# Antibody Fv variants against a bacterial Xre family regulator

An asparagine in a loop of the target, a bacterial DNA-binding Xre family transcriptional regulator, formed hydrogen bonds with four heavy-chain residues of the starting antibody Fv. The rest of the site was largely helical and rich in basic side chains. All structures and binding effects described here were predicted by computation, and none was measured.

Target sequence: MISYEPLWQTMKRHGATTYTLQAKAGISSSTIRRMQANESVSTNTLDTLCKFFNCELDDIVKFQPDEK

Starting design: VH: QVELVQSGAEVKKPGESLKISCKGSGYNLEFSNFGWVRQAPGKGLEWMGEINFYIDSTEYSPSFQGQVTISADKSISTAYLQWSSLKASDTAMYYCARYRISYPEDLYWGQGTLVTVSS VL: DIALTQPASVSGSPGQSITISCTGTSSNIGGGAFVSWYQQHPGKAPKLMIYEDDKRPSGVSNRFSGSKSGNTASLTISGLQAEDEADYYCSSPDESIETMVFGGGTKLTVL

Predicted starting complex, target first:
């Protein structure tokens, strides 16, 4: 699955909250809920986050093999 | 490797303007955050704010909002810190620091710029 | 007022271990924000000693270690040496002001 755990760590380093994403990066609340649930978002959302944090994609998402 | 070189020491009078610089050399500088840190004589470090070079976005600590201007010239890899009207309380050492979120251990500091404001 | 609290000074003898504390609030350290530690010798720029609570950059001695619990982060220096005599600062991002904050600094004296 695609995990957004790197995003939450990046937010800690930056001092950002989910409100910060909505107010300053223009990420909708529904998109934030999808990321919190490790659900899909558009690549435009990933591009916006990398630009906002001035970071690489690995700081936003990672592939995590499913546990079986 | 990244190197940061700051402009030279300044001796100014109250009410004068000042713009100091921090020039980076190395690679991947367009993906940098440049921060400014104040250290008054005999005092601790204070974070002033930063600029995201990629989107040209600035953030200020509340104590410095409206007190200084942070800017950049990306074509020469340079960040700036600027006062429109200096006060004696602006006497301090000013450091720039460059970092990237992807590599938090790769933090580079300039050598510092001493600003002295006295009548 | 958003500030990280450090003791003003600590001291130790060569070969001993010392710990410097850094106490924050729920909007920074207590909320899980990462802590960094810096060493500053007189007249020099700060040097990063610890990042992400407990990690050391390349070239930093393993005598330096970091930890965090609740609202408090700690820098431990084992096997004290004269060269460790410096000022030490912690830092953390703060969610309420959306920027970095520093601790007040701790002067380490090696006796």
């Amino acid at each position: 699955m695609i995990s957004y755990e790197p995003l939450w760590q990046t937010m800690k380093r930056h001092g950002a909250t989910t409100y910060t994403l909505q107010a300053k990066a223009g990420i909708s609340s529904s998109t934030i809920r999808r990321m919190q649930a490790n659900e899909s978002v558009s690549t435009n959302t990933l591009d916006t986050l990398c630009k906002f944090f001035n970071c690489e994609l690995d700081d936003i998402v990672k592939f995590q093999p499913d546990e079986k | 490797q990244v190197e940061l070189v700051q402009s030279g020491a300044e001796v100014k009078k109250p009410g004068e303007s000042l713009k100091i610089s921090c020039k980076g050399s190395g690679y991947n500088l367009e993906f940098s955050n440049f921060g400014w840190v104040r250290q008054a004589p005999g005092k601790g470090l204070e974070w002033m704010g930063e600029i995201n070079f990629y989107i040209d976005s600035t953030e200020y600590s509340p104590s410095f909002q409206g007190q200084v201007t942070i800017s950049a010239d990306k074509s020469i890899s340079t960040a700036y810190l600027q006062w429109s009207s200096l006060k004696a309380s602006d006497t301090a050492m000013y450091y720039c620091a460059r970092y990237r979120i992807s590599y938090p251990e790769d933090l580079y500091w300039g050598q510092g710029t001493l600003v002295t404001v006295s009548s | 007022d958003i500030a990280l609290t450090q003791p003003a000074s600590v001291s130790g003898s060569p070969g001993q271990s010392i710990t410097i504390s850094c106490t924050g609030t729920s909007s920074n350290i207590g909320g899980g924000a990462f802590v960094s530690w810096y060493q500053q010798h007189p007249g020099k720029a700060p040097k990063l000693m610890i990042y992400e609570d407990d990690k050391r950059p390349s070239g930093v001695s393993n005598r330096f270690s970091g930890s965090k619990s609740g609202n408090t982060a700690s820098l431990t220096i084992s096997g004290l040496q004269a060269e460790d005599e410096a000022d030490y600062y912690c830092s953390s991002p703060d969610e309420s002001i959306e920027t970095m904050v520093f601790g007040g600094g701790t002067k380490l004296t090696v006796l």

Binder residues are marked HC (heavy chain) or LC (light chain) and numbered sequentially along each chain; unmarked residues belong to the target. Initially, the first two HC loops surrounded that asparagine, N54, and the third lay against T10, R13 and C55. The LC contacted R13, G15, T17, T20 and K24.

## 1. HC Y54E

HC Y54E was flagged as probably tighter than the starting design in the prediction. Like the tyrosine, the glutamate rested against K51, while HC F31 gained packing with N54, C55 and E56. A flexible polar side chain may have let the neighbouring loop settle better than the ring did. The mutation was carried forward.

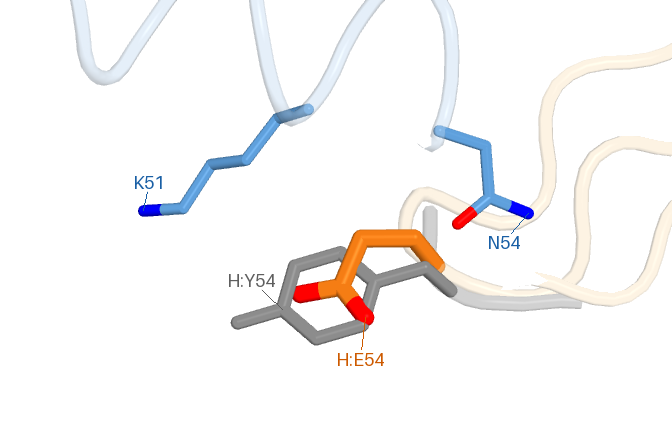
HC Y54E is shown near K51 and N54, with the old side chain gray, the new one orange and target residues blue. These views use one predicted model apiece and draw its polar contacts as dashes; the text follows the consensus of the predictions, so the two can differ.

## 2. HC N52M/E54Y/I101G and LC E95A

For HC N52M/E54Y/I101G with LC E95A, the predicted call was greatly reduced binding relative to the best design so far. HC N52 had hydrogen-bonded to N54 and the K51 and F52 backbones, HC I101 had lain against T10, R13 and H14, and LC E95 against T17. The candidate could not be placed reliably on the target, and no single mutation could be blamed.

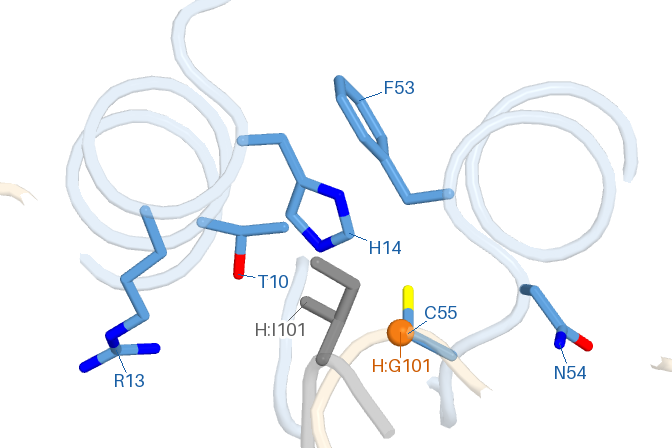
HC I101G is shown with T10, R13, H14, F53, N54 and C55.

## 3. HC E30Y/E54Q/D56S and LC F34Y

HC E30Y/E54Q/D56S with LC F34Y was expected to improve binding greatly. LC Y34 kept the ring's contacts with K12 and R13 and added packing and a hydrogen bond with Q9. HC Q54 reached N54 as well as K51, whereas HC positions 30 and 56 made no lasting contact before or after. Hydrogen bonds from HC S102 and HC Y103 to target E56 were lost. The gain could not be assigned to one mutation, and all four were carried forward.

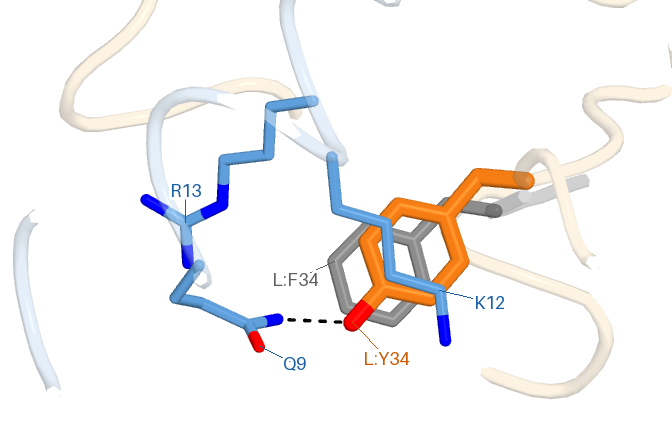
LC F34Y is shown with Q9, K12 and R13.

## 4. LC G32N

The predicted outcome for LC G32N was a gain of affinity. Glycine had only grazed K12, whereas asparagine packed against it, plausibly filling space beside the long lysine side chain. HC N33 and HC Q54 also gained hydrogen bonds to N54. This candidate became the best design so far.

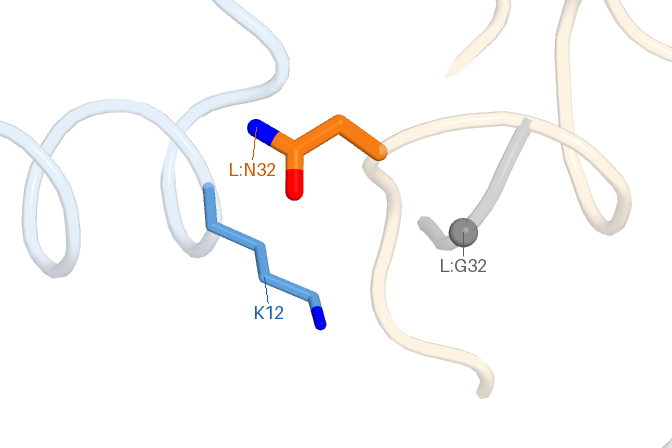
LC G32N is shown beside K12.

## 5. LC Y34F

With LC Y34F, modelled binding was essentially unaffected. Phenylalanine still lay against K12 and R13, although the hydrogen bond to Q9 disappeared, as did that from HC N33 to N54. The hydroxyl therefore seemed dispensable, suggesting that candidate 3 owed more to its HC mutations. Tyrosine was retained.

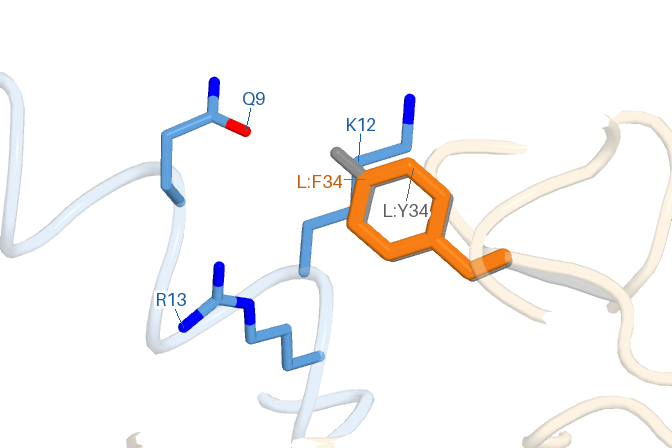
LC Y34F is shown with Q9, K12 and R13.

## 6. HC F31K/S32G/I101S and LC Y34F

As a variant of the best design so far, HC F31K/S32G/I101S with LC Y34F was a weaker predicted binder. HC K31 traded contacts across N54, C55 and E56 for a salt bridge to E56. HC S101 hydrogen-bonded to H14 but lacked the isoleucine's contacts with R13 and C55. HC G32 kept the backbone bond to N54, and LC Y34F alone had been neutral, so lost packing was a plausible, unproven cause.

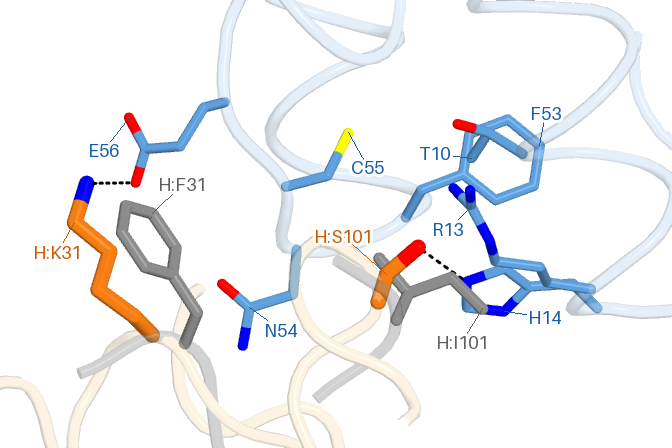
HC I101S and HC F31K are shown with target residues including R13, H14, N54, C55 and E56.

## 7. LC Y34R

LC Y34R was flagged in the prediction as probably far looser than the best design so far. Arginine preserved the Q9 bond and R13 packing but left K12, and the backbones of HC I101 and HC S102 lost their bonds to R13. A positive charge probably sat poorly beside two basic residues, and new HC contacts with target E56 did not compensate.

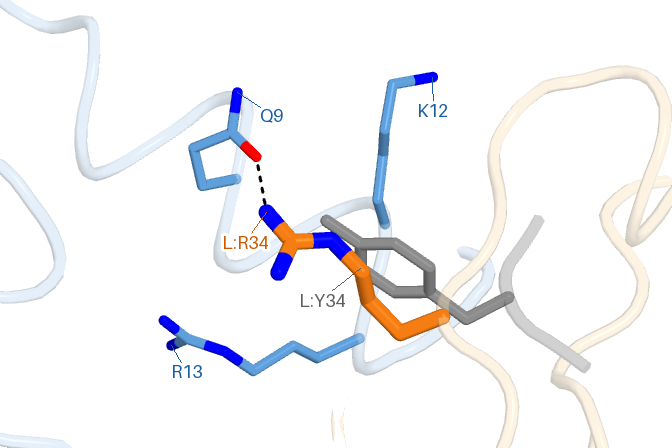
LC Y34R is shown with Q9, K12 and R13.

## 8. HC S32G/I55L/S102G and LC Y34F

For HC S32G/I55L/S102G with LC Y34F, the computed call was sharply reduced binding. Previously, HC S32 had bonded to N54, HC I55 had rested on K51, and HC S102 had bonded to R13 and D59. No dependable model of the new complex emerged. Two added glycines may have loosened the loops, but no contacts were available to support this.

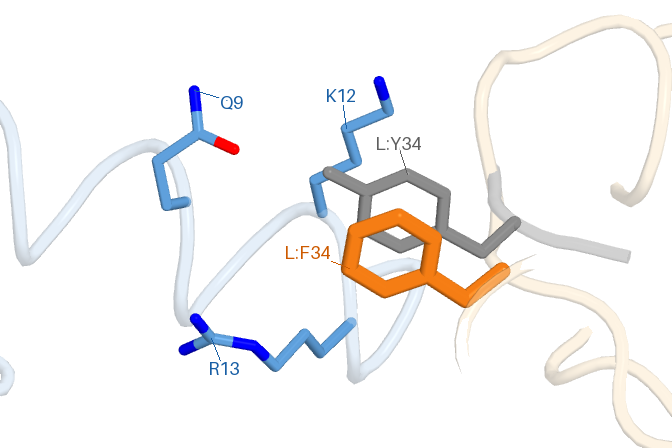
LC Y34F is shown near Q9, K12 and R13.

## 9. HC S102N

HC S102N was expected to weaken binding. Serine had bonded to D59 and, through its backbone, to R13; asparagine bonded to both and to T10. However, neighbouring HC I101 lost its backbone bond to R13 and its packing against C55. The larger side chain apparently made its contacts at its neighbour's expense.

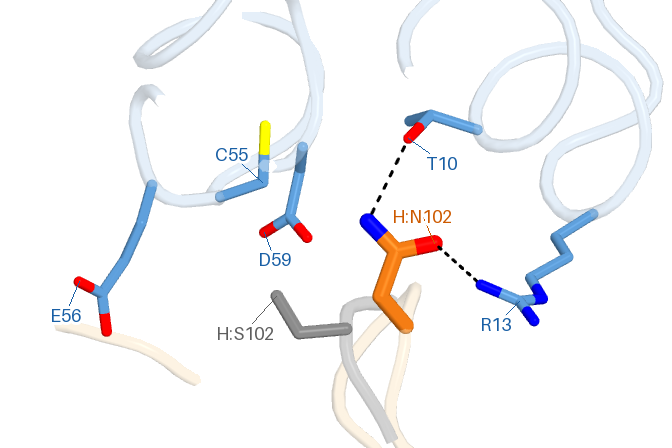
HC S102N is shown with T10, R13, C55, E56 and D59.

## 10. LC Y34Q

The predicted outcome for LC Y34Q was a large loss of affinity. Glutamine kept R13 but lost Q9 and K12, while HC I101 and HC S102 each lost a contact with R13. Because neutral glutamine and charged arginine both fared badly and phenylalanine did not, the aromatic ring appeared to be what mattered.

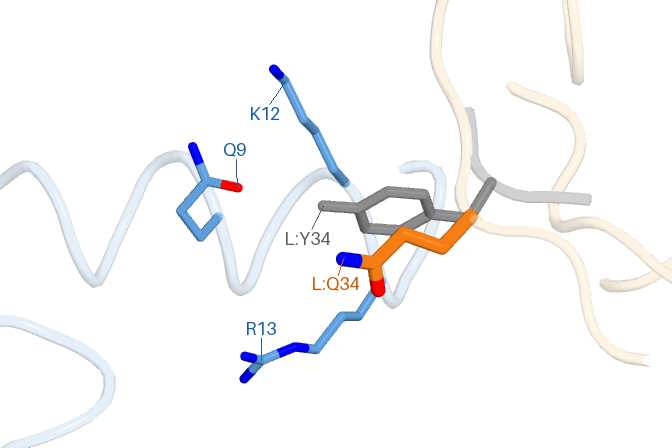
LC Y34Q is shown with Q9, K12 and R13.

## 11. HC E59D and LC Y34Q/E52D/E98M

With HC E59D and LC Y34Q/E52D/E98M, modelled binding suffered. Both salt bridges to K24 vanished: the shorter HC D59 made no stable contact, and LC M98 lay against T20. LC D52 still paired with R13, and LC Q34 engaged only K12. The penalty was milder than for LC Y34Q alone, which the contacts did not clearly explain.

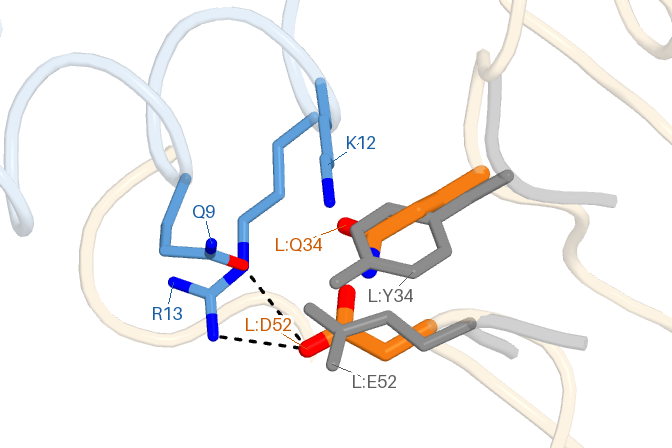
LC Y34Q/E52D is shown with Q9, K12 and R13.

## 12. HC I55R

As a variant of the best design so far, HC I55R was a much weaker predicted binder. Isoleucine had packed against K51, whereas arginine merely brushed it and nearby residues. HC N52 lost its bond to the K51 backbone, and HC N33 its bond to N54. A long cation beside the lysine probably disturbed this network.

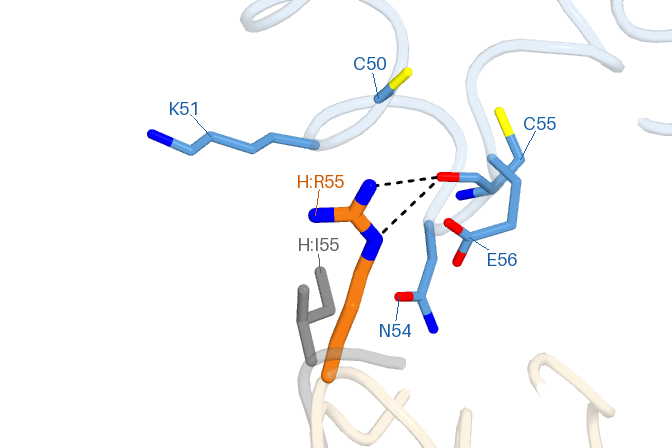
HC I55R is shown with C50, K51, N54, C55 and E56, the old binder overlaid on the new pose.

## 13. HC F31H

HC F31H was flagged as probably indistinguishable from the best design so far in predicted binding. Histidine kept the backbone bond to N54 and the packing across N54, C55 and E56. It added hydrogen bonds to N54 and E56, while HC Q54 lost its own to N54. Either flat ring seemed adequate, and phenylalanine was retained.

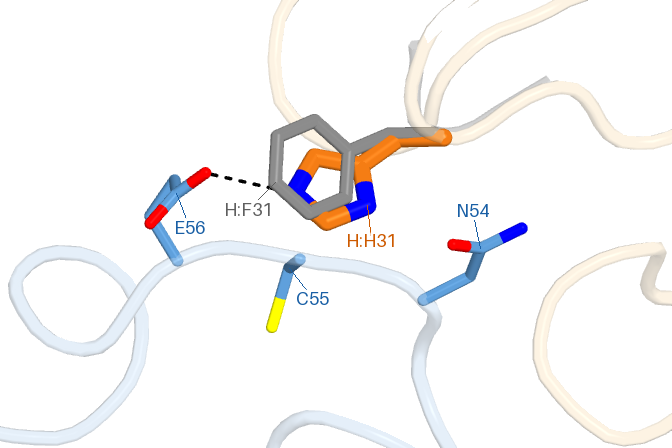
HC F31H is shown with N54, C55 and E56.

## 14. HC S32R

For HC S32R, the predicted call was reduced binding. The position's backbone bond to N54 survived, but HC F31 and HC Q54 lost their bonds to that residue, and HC I101 left C55. The bulky arginine may have crowded the loops, outweighing a new salt bridge from HC R100 to E56.

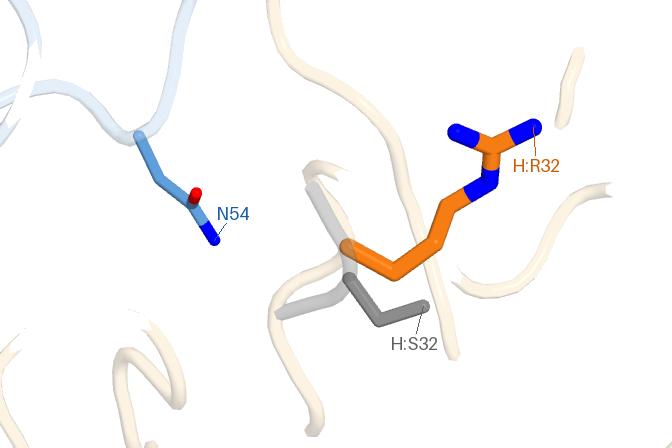
HC S32R is shown beside N54.

## 15. HC F31K/I55H/P104E and LC E52Q

HC F31K/I55H/P104E with LC E52Q was expected to weaken binding greatly. The binder shifted: HC K31 left N54 and paired with D58, and HC H55 left K51 and bonded to E56. HC E104 formed a salt bridge with R13, where proline had only packed, but LC Q52 lost one. HC S32 and HC N33 also lost their bonds to N54. The new pairings apparently could not replace the original arrangement, although individual effects were unresolved.

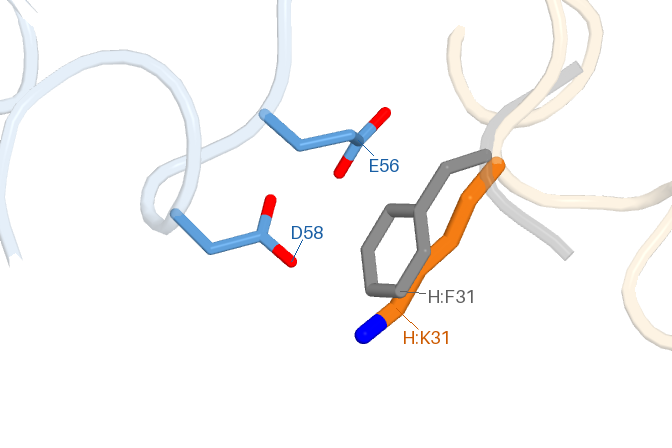
HC F31K is shown with E56 and D58, the old binder overlaid on the new pose.

## Final design and target preferences

Candidate 4 ranked best overall and was predicted to bind far better than the start, with a confidently modelled interface. It carried HC E30Y/Y54Q/D56S and LC G32N/F34Y.

Final design: VH: QVELVQSGAEVKKPGESLKISCKGSGYNLYFSNFGWVRQAPGKGLEWMGEINFQISSTEYSPSFQGQVTISADKSISTAYLQWSSLKASDTAMYYCARYRISYPEDLYWGQGTLVTVSS VL: DIALTQPASVSGSPGQSITISCTGTSSNIGGNAYVSWYQQHPGKAPKLMIYEDDKRPSGVSNRFSGSKSGNTASLTISGLQAEDEADYYCSSPDESIETMVFGGGTKLTVL

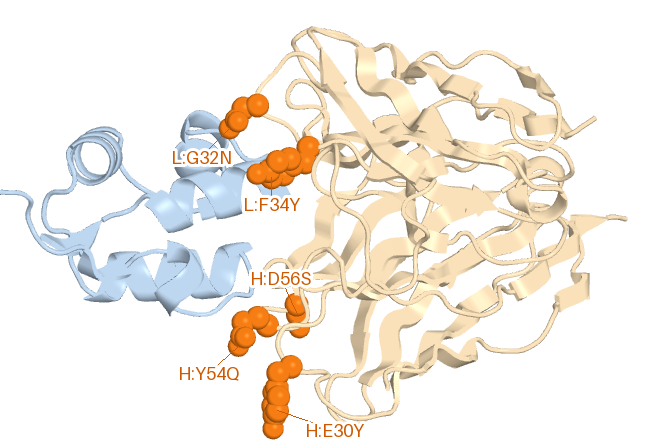
The final complex is shown with the target pale blue, the binder pale orange and side chains differing from the start as orange spheres.

Around target N54 and K51, the predictions favored a ring at HC 31, serine over arginine at HC 32, and isoleucine over arginine at HC 55. The amides of HC N33, HC N52 and HC Q54 supplied hydrogen bonds, though their separate contributions were untested.

Along K12 and R13, they favored an aromatic residue at LC 34, asparagine over glycine at LC 32, and a small serine at HC 102. Hydrophobic HC I101 and the acids facing R13 (LC E52) and K24 (HC E59, LC E98) also appeared worth keeping, on evidence from combined mutations only. The predictions disfavored arginine at each position tried, loss of the LC 34 ring, and new polar contacts that displaced existing packing and backbone hydrogen bonds.